# Recognition of a VOC domain-containing protein by a helical minibinder

A tryptophan, with its broad indole ring, marks this site on a VOC domain-containing protein from Pseudomonadota. It lies among strands bordered by loops, facing the second and third helices of a 66-residue minibinder. All structures and effects described here are computed predictions, untested by experiment.

Target sequence: MAIDHVSVGVTNIRRSKAFYDAALAPLGLAPVYPVEVNGQLVGVGYGEPNKPSFWIQLPINGQPASMGNGVHIAFRATTREAVDAFYLAAIELGGIEDGRPGLRTEYHPDYYGAFVRDPDGNKIEACSHLHE

Starting binder: MDKNISYEEVLALVDELAREVKEAGVENSGIPFQLSNIRQGVREGAKVAYLVSVLENAQRHFEALQ

Predicted structure:
């Protein structure tokens, strides 16, 4: 795999943790590395045990988090059901719909994806390439 | 502590933990990313006390893996 890890900035870490805990669980990603400063949560790493690969954080320099136009993070799902569960959980926890779960045959015949914006506007996706 | 340390001393402590992580074989932990984040904080002028706190958090994660 070419990407070792990704980090996105957020403005309210507790809100974003609730969102990502729920959205990423169907994809097999758990909160495995809390970052606490003076008893306050400032970041969370998600991944397999002891292998965080996706991070949310308050920016280290104390400046407001920002979202890049055209930035888009897609998580691999093993089933279409996992894509659906990702989407449903994300919407329930304050995400904004940016593409309902469905086939994206303009990409290829088996591409099944769902797109949401997290509470800060970061664009995320879950997708499956597998034939079902 | 509330010691008045320099960015240079923060980076030295980061280097020491990085060496310990490598010697322990836990480079796939989240610790290397957090050390990189602290180095970026130095480059961007982040508050030393905040960087020290993030470093102490990384040290606790390292201790938990031992």

Mutations are made in the binder, and each mutant is compared with the template, the best design up to that point.

## Asn37Ile + Asn57Arg

Asn37, in helix 2, hydrogen-bonds to target Gln57 and touches Ile60. Asn57, in helix 3, meets target Val35 and bonds to the Glu36 backbone. With both replaced, the binder is predicted to bind far less tightly. No reliable complex emerges, plausibly because short polar links are lost, though neither mutation can be blamed alone.

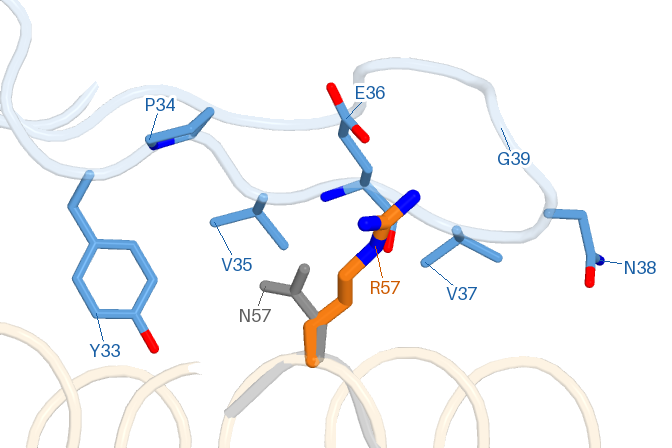
Asn57Arg overlaid on the template's pose near target Val35 and Glu36, with the old side chain gray, the new orange and target residues blue. The close-ups each come from a single predicted structure, whose polar contacts are dashed; a bond that most other predictions lack is treated as absent in the text.

## Gly30Met

Gly30, in helix 2, grazes target Tyr33, Pro52 and Trp55. In silico, the mutant's affinity declines sharply. Its placement becomes uncertain, suggesting too little room here for a long side chain.

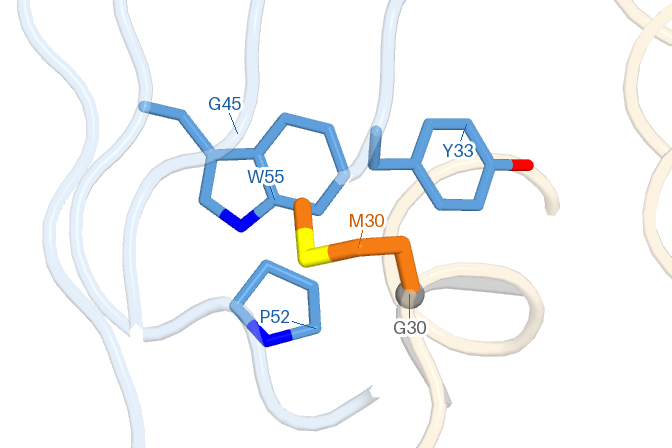
Gly30Met overlaid on the template's pose beside target Tyr33, Pro52 and Trp55.

## His61Val

His61, in helix 3, rests against target Tyr33 and Pro34 and hydrogen-bonds to the proline's backbone. The predicted interaction is essentially unaffected, and the template stays. Valine retains only the Tyr33 contact, so the hydrogen bond may contribute little.

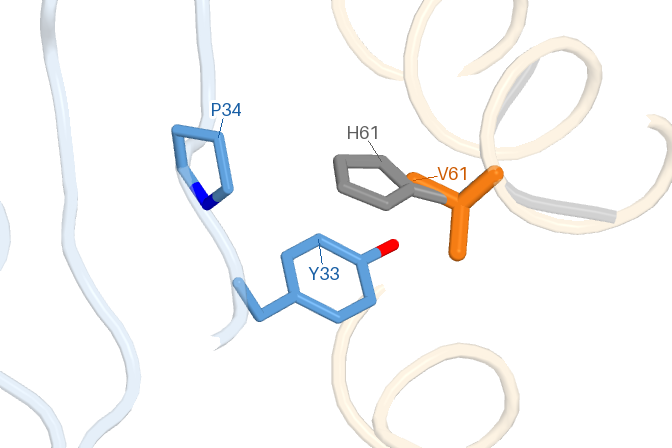
His61Val beside target Tyr33 and Pro34.

## Ala46Asp + Leu65Ile

Ala46, in a loop, brushes target Ile60 and Asn61, while Leu65, in helix 3, contacts target Asn50. Carrying both mutations, the binder forms a much weaker modelled interaction. No dependable arrangement is found. A charge near nonpolar Ile60 could be costly, but its effect is not isolated.

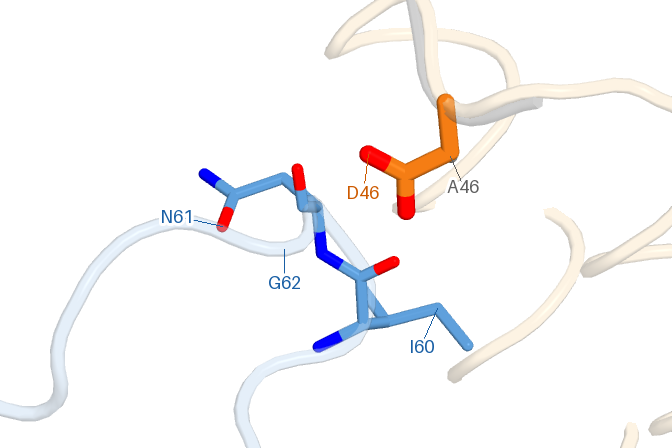
Ala46Asp overlaid on the template's pose near target Ile60 and Asn61.

## Gln34Phe

Gln34, in helix 2, lies against target Tyr33 and Trp55. What Gln34Phe produces is far weaker predicted binding. The binder cannot be placed with confidence; despite the aromatic neighbors, a rigid ring probably fits less well than a flexible amide.

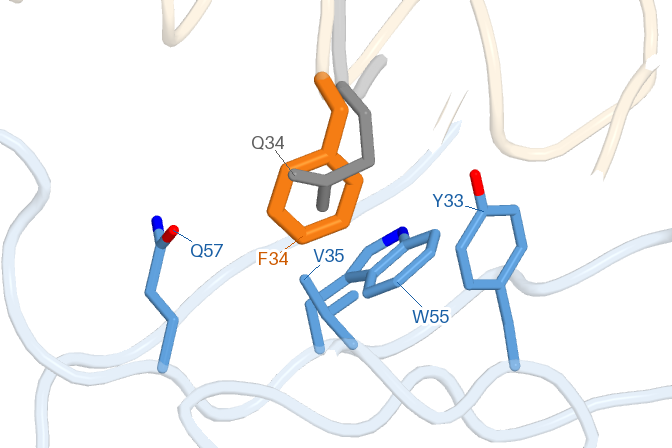
Gln34Phe among target Tyr33, Val35, Trp55 and Gln57.

## Gln34Phe + Glu44His

The same mutation is paired with one at Glu44, which reaches from helix 2 to hydrogen-bond with target Asn61. With this pair, the modelled binder holds the target far less tightly. Its position again remains unresolved, and phenylalanine alone could account for the loss.

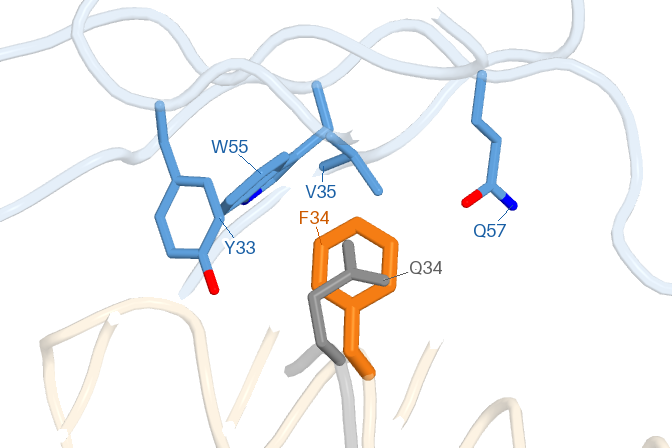
Gln34Phe in the double mutant, with target Tyr33 and Trp55.

## Leu51Gln + Ser53Ala

In helix 3, Leu51 touches target Ile60 and Ser53 touches target Val37. Computed affinity falls steeply relative to the template. Ala53 keeps its contact, but Gln51 has no lasting partner, binder Tyr50 leaves Ile60, and binder Glu44 loses target Asn61. Disruption of the nonpolar cluster around Ile60 is a likely cause, although the mutations are not separated.

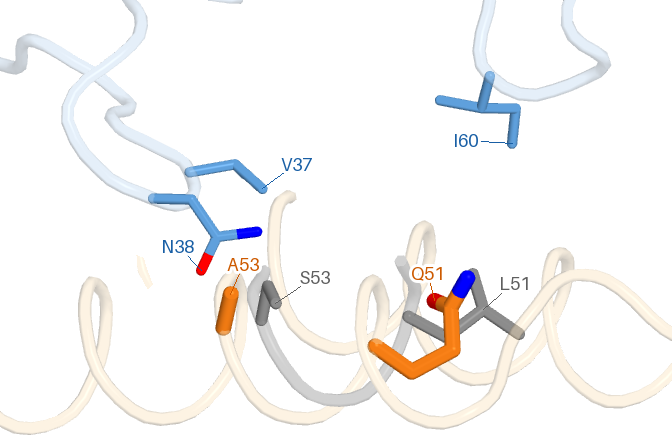
Leu51Gln + Ser53Ala near target Val37, Asn38 and Ile60.

## Ser29Glu

Ser29, in helix 2, scarcely reaches target Asn50 and Pro52. The predicted interaction benefits, and the mutant becomes the template. Glu29 lies against target Lys51 and makes a backbone-to-backbone hydrogen bond with Asn50. Its length and negative charge may suit the lysine enough to offset the like charge of nearby target Asp4.

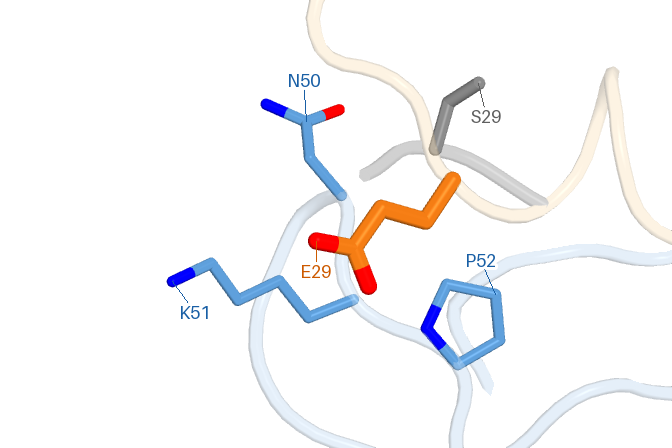
Ser29Glu beside target Asn50, Lys51 and Pro52.

## Gln34Phe + Leu65Thr

Gln34 now contacts target Tyr33, Val35 and Trp55 and hydrogen-bonds to Gln57, while Leu65 only skims target Asn50. Carrying these mutations, the binder forms a weaker predicted interaction than the template. Phe34 keeps Val35 and Trp55 but loses the other partners, and Thr65 makes no persistent contact. The missing amide again offers an explanation.

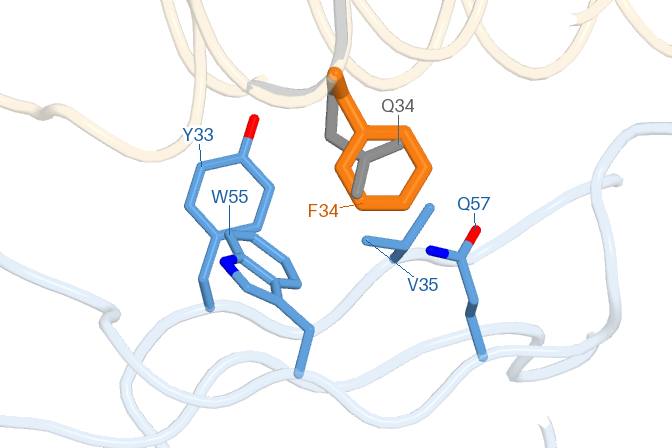
Gln34Phe with target Tyr33, Val35, Trp55 and Gln57.

## Val54Tyr + Asn57Asp

Val54, in helix 3, hardly meets target Val37 and Ile60; Asn57 contacts target Val35 and the Glu36 backbone. The pair produces tighter predicted binding and is carried forward. Tyr54 spreads across Val35, Val37 and Ile60, while Asp57 preserves the backbone hydrogen bond and adds packing against Glu36. Binder Ile31 and Gln34 also gain hydrogen bonds to target Tyr33. Fuller coverage of the nonpolar patch probably helps, but the credit belongs to the pair.

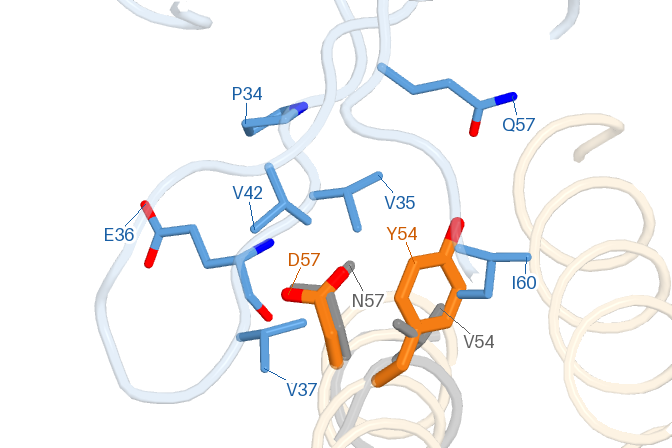
Val54Tyr + Asn57Asp with target Val35, Glu36, Val37 and Ile60.

## Glu29Ser

This reversion removes the glutamate that engages target Asn50 and Lys51. With serine restored, the binder is expected to bind far less tightly. Both contacts fade to glancing ones, and the new hydrogen bonds to target Tyr33 disappear. Glutamate seems to help seat this end of helix 2.

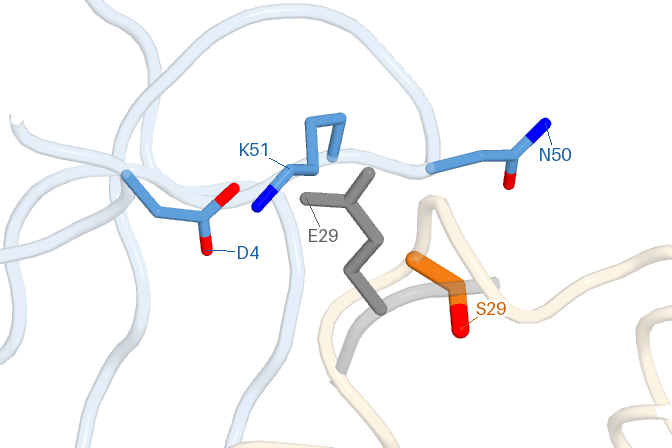
Glu29Ser near target Asp4, Asn50 and Lys51.

## Gly30Trp + Tyr50Val

Gly30 lies just within reach of target Tyr33, Pro52 and Trp55, and Tyr50, in helix 3, covers target Val37 and Ile60. In silico, affinity drops far below the template's. No trustworthy complex results. Crowding at position 30 would agree with Gly30Met, though shrinking Tyr50 may also matter.

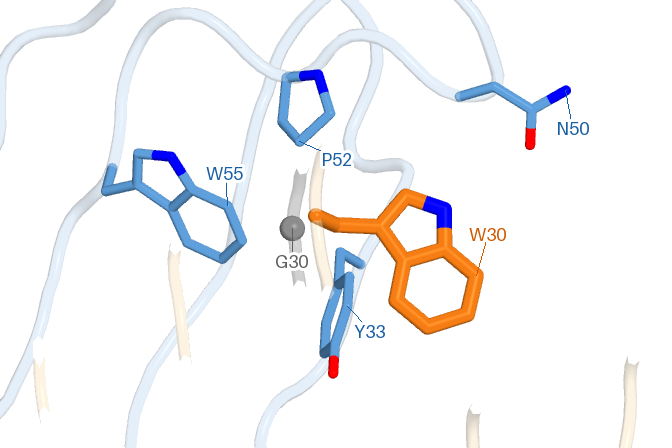
Gly30Trp among target Tyr33, Pro52 and Trp55.

## Glu44Gln

Glu44, the hydrogen-bond partner of target Asn61, becomes an amide of similar size. The modelled interaction suffers greatly. The binding geometry is too uncertain to show why, but the charged carboxylate may be the better acceptor for asparagine.

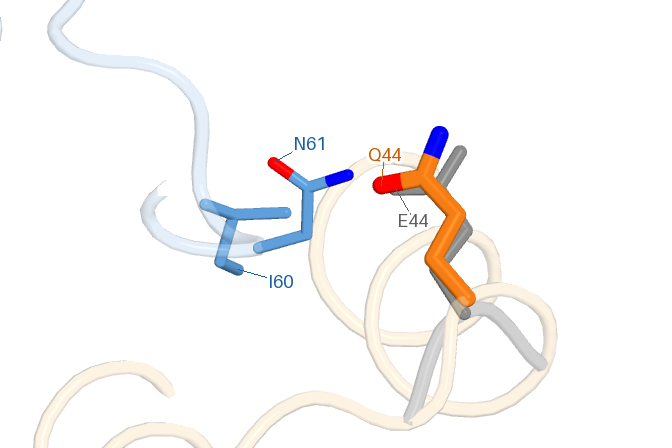
Glu44Gln beside target Ile60 and Asn61.

## Phe33Leu

Phe33, in helix 2, sits against target His5, Ser7 and Trp55. Carrying leucine, the binder forms a weaker computed interaction. Contact with His5 and Trp55 survives, but Ser7 is lost, suggesting that the flat ring fills this space better.

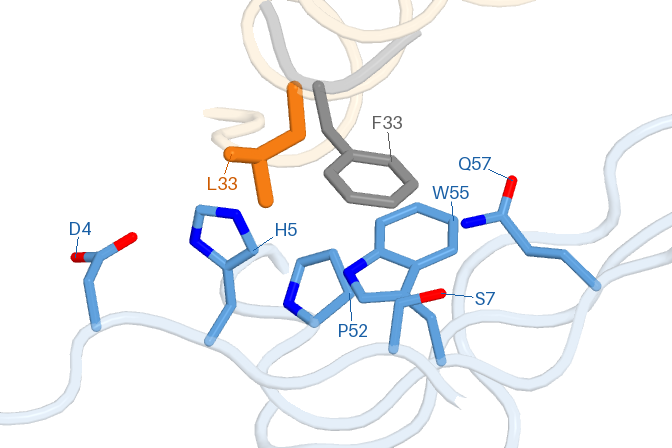
Phe33Leu with target His5, Ser7 and Trp55.

## Lys47Asp + Leu65Ala

Neither Lys47, in a loop, nor Leu65 consistently touches the target in this template. What the pair produces is tighter predicted binding, and it becomes the template. The new residues also stay out of contact, while binder Asn28 gains packing against target Tyr33 and Asn50, and binder Ile31 against Tyr33. The effect may be indirect; the contacts do not explain how it arises.

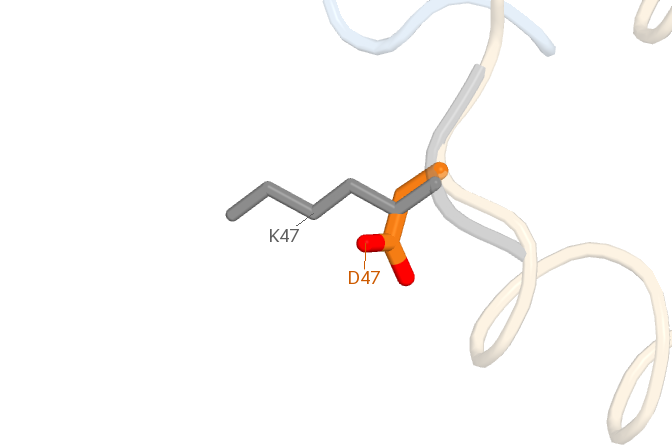
Lys47Asp, with no target residue close enough to be drawn.

## Gln34Tyr + Ser53Trp

Gln34 here hydrogen-bonds to target Tyr33 and touches Val35, while Ser53 bonds to target Asn38. With both enlarged, the binder is predicted to bind much less tightly. Tyr34 reaches target Trp55 and bonds to Gln57, and Trp53 lies on target Val37 and Asn38, but the original hydrogen bonds vanish. Added bulk apparently fails to compensate, though either mutation could be responsible.

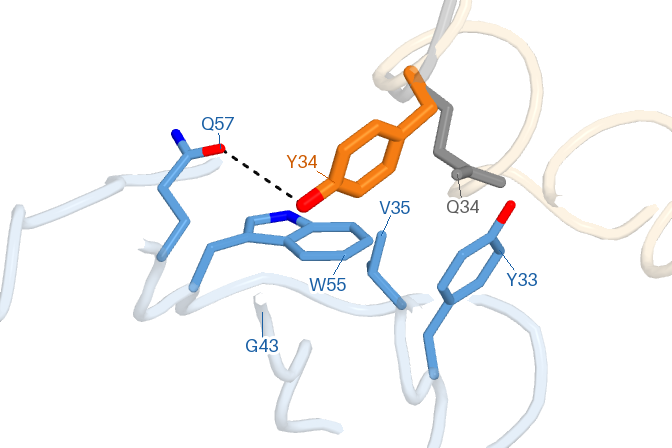
Gln34Tyr among target Tyr33, Val35, Trp55 and Gln57.

## Asp57Leu

Asp57 touches target Val35 and Glu36 and hydrogen-bonds to the latter's backbone. The mutant's computed affinity declines steeply. Leucine retains both packing contacts but cannot make the bond, probably leaving a polar backbone group covered and unsatisfied.

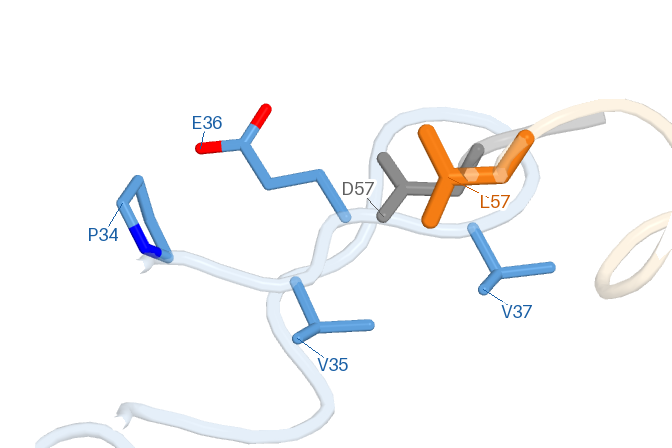
Asp57Leu beside target Val35 and Glu36.

## Phe33His + His61Ile

Phe33 contacts target His5, Ser7 and Trp55, and His61 contacts target Tyr33 and Pro34. The predicted interaction suffers. His33 hydrogen-bonds to His5 and Trp55 but loses Ser7, while Ile61 keeps only Tyr33. Since valine at position 61 is tolerated in the starting design, the smaller, more polar ring at position 33 is the likelier cause.

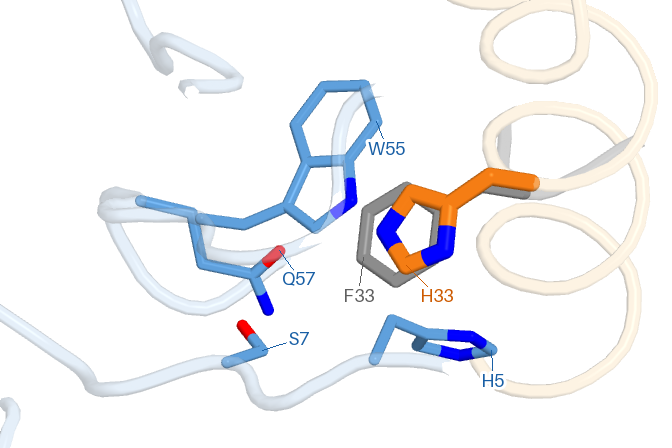
Phe33His with target His5, Ser7 and Trp55.

## What the target asks of a binder

The best design carries Ser29Glu + Lys47Asp + Val54Tyr + Asn57Asp + Leu65Ala. It is predicted to bind far better than the starting binder, with a confidently modelled interface.

Final sequence: MDKNISYEEVLALVDELAREVKEAGVENEGIPFQLSNIRQGVREGADVAYLVSYLEDAQRHFEAAQ

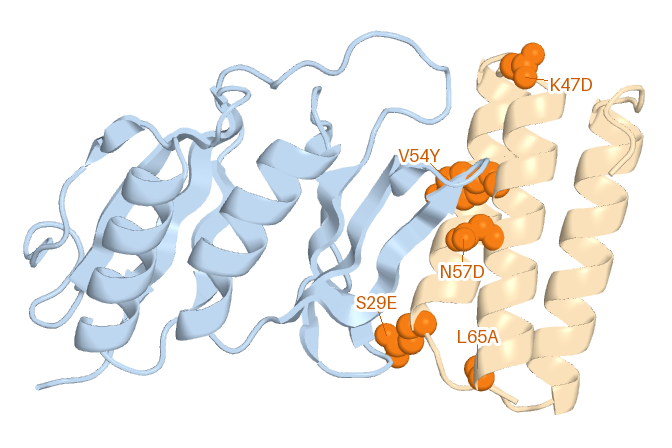
The final complex, with the target pale blue, the binder pale orange and side chains that differ from the start as orange spheres.

The predictions favor nonpolar packing in two places: binder Phe33 against target His5, Ser7 and Trp55, and binder Tyr50, Leu51 and Tyr54 over the target's Val35, Val37 and Ile60 patch. Around these they favor particular polar residues on the binder: Glu29 near target Asn50, Gln34 at target Tyr33, Glu44 at target Asn61, and a short acceptor such as Asp57 at the target's Glu36 backbone. Binder Asn37 and Ser53 supply further hydrogen bonds, though their individual worth is unresolved, as is that of Asp47 and Ala65.

The models disfavor bulk at binder position 30, aromatic rings at 34, and replacing the carboxylates at 29, 44 and 57 with serine, glutamine and leucine respectively. Position 61 appears more forgiving. Overall, they favor extra packing where it covers nonpolar surface and leaves the surrounding polar links intact.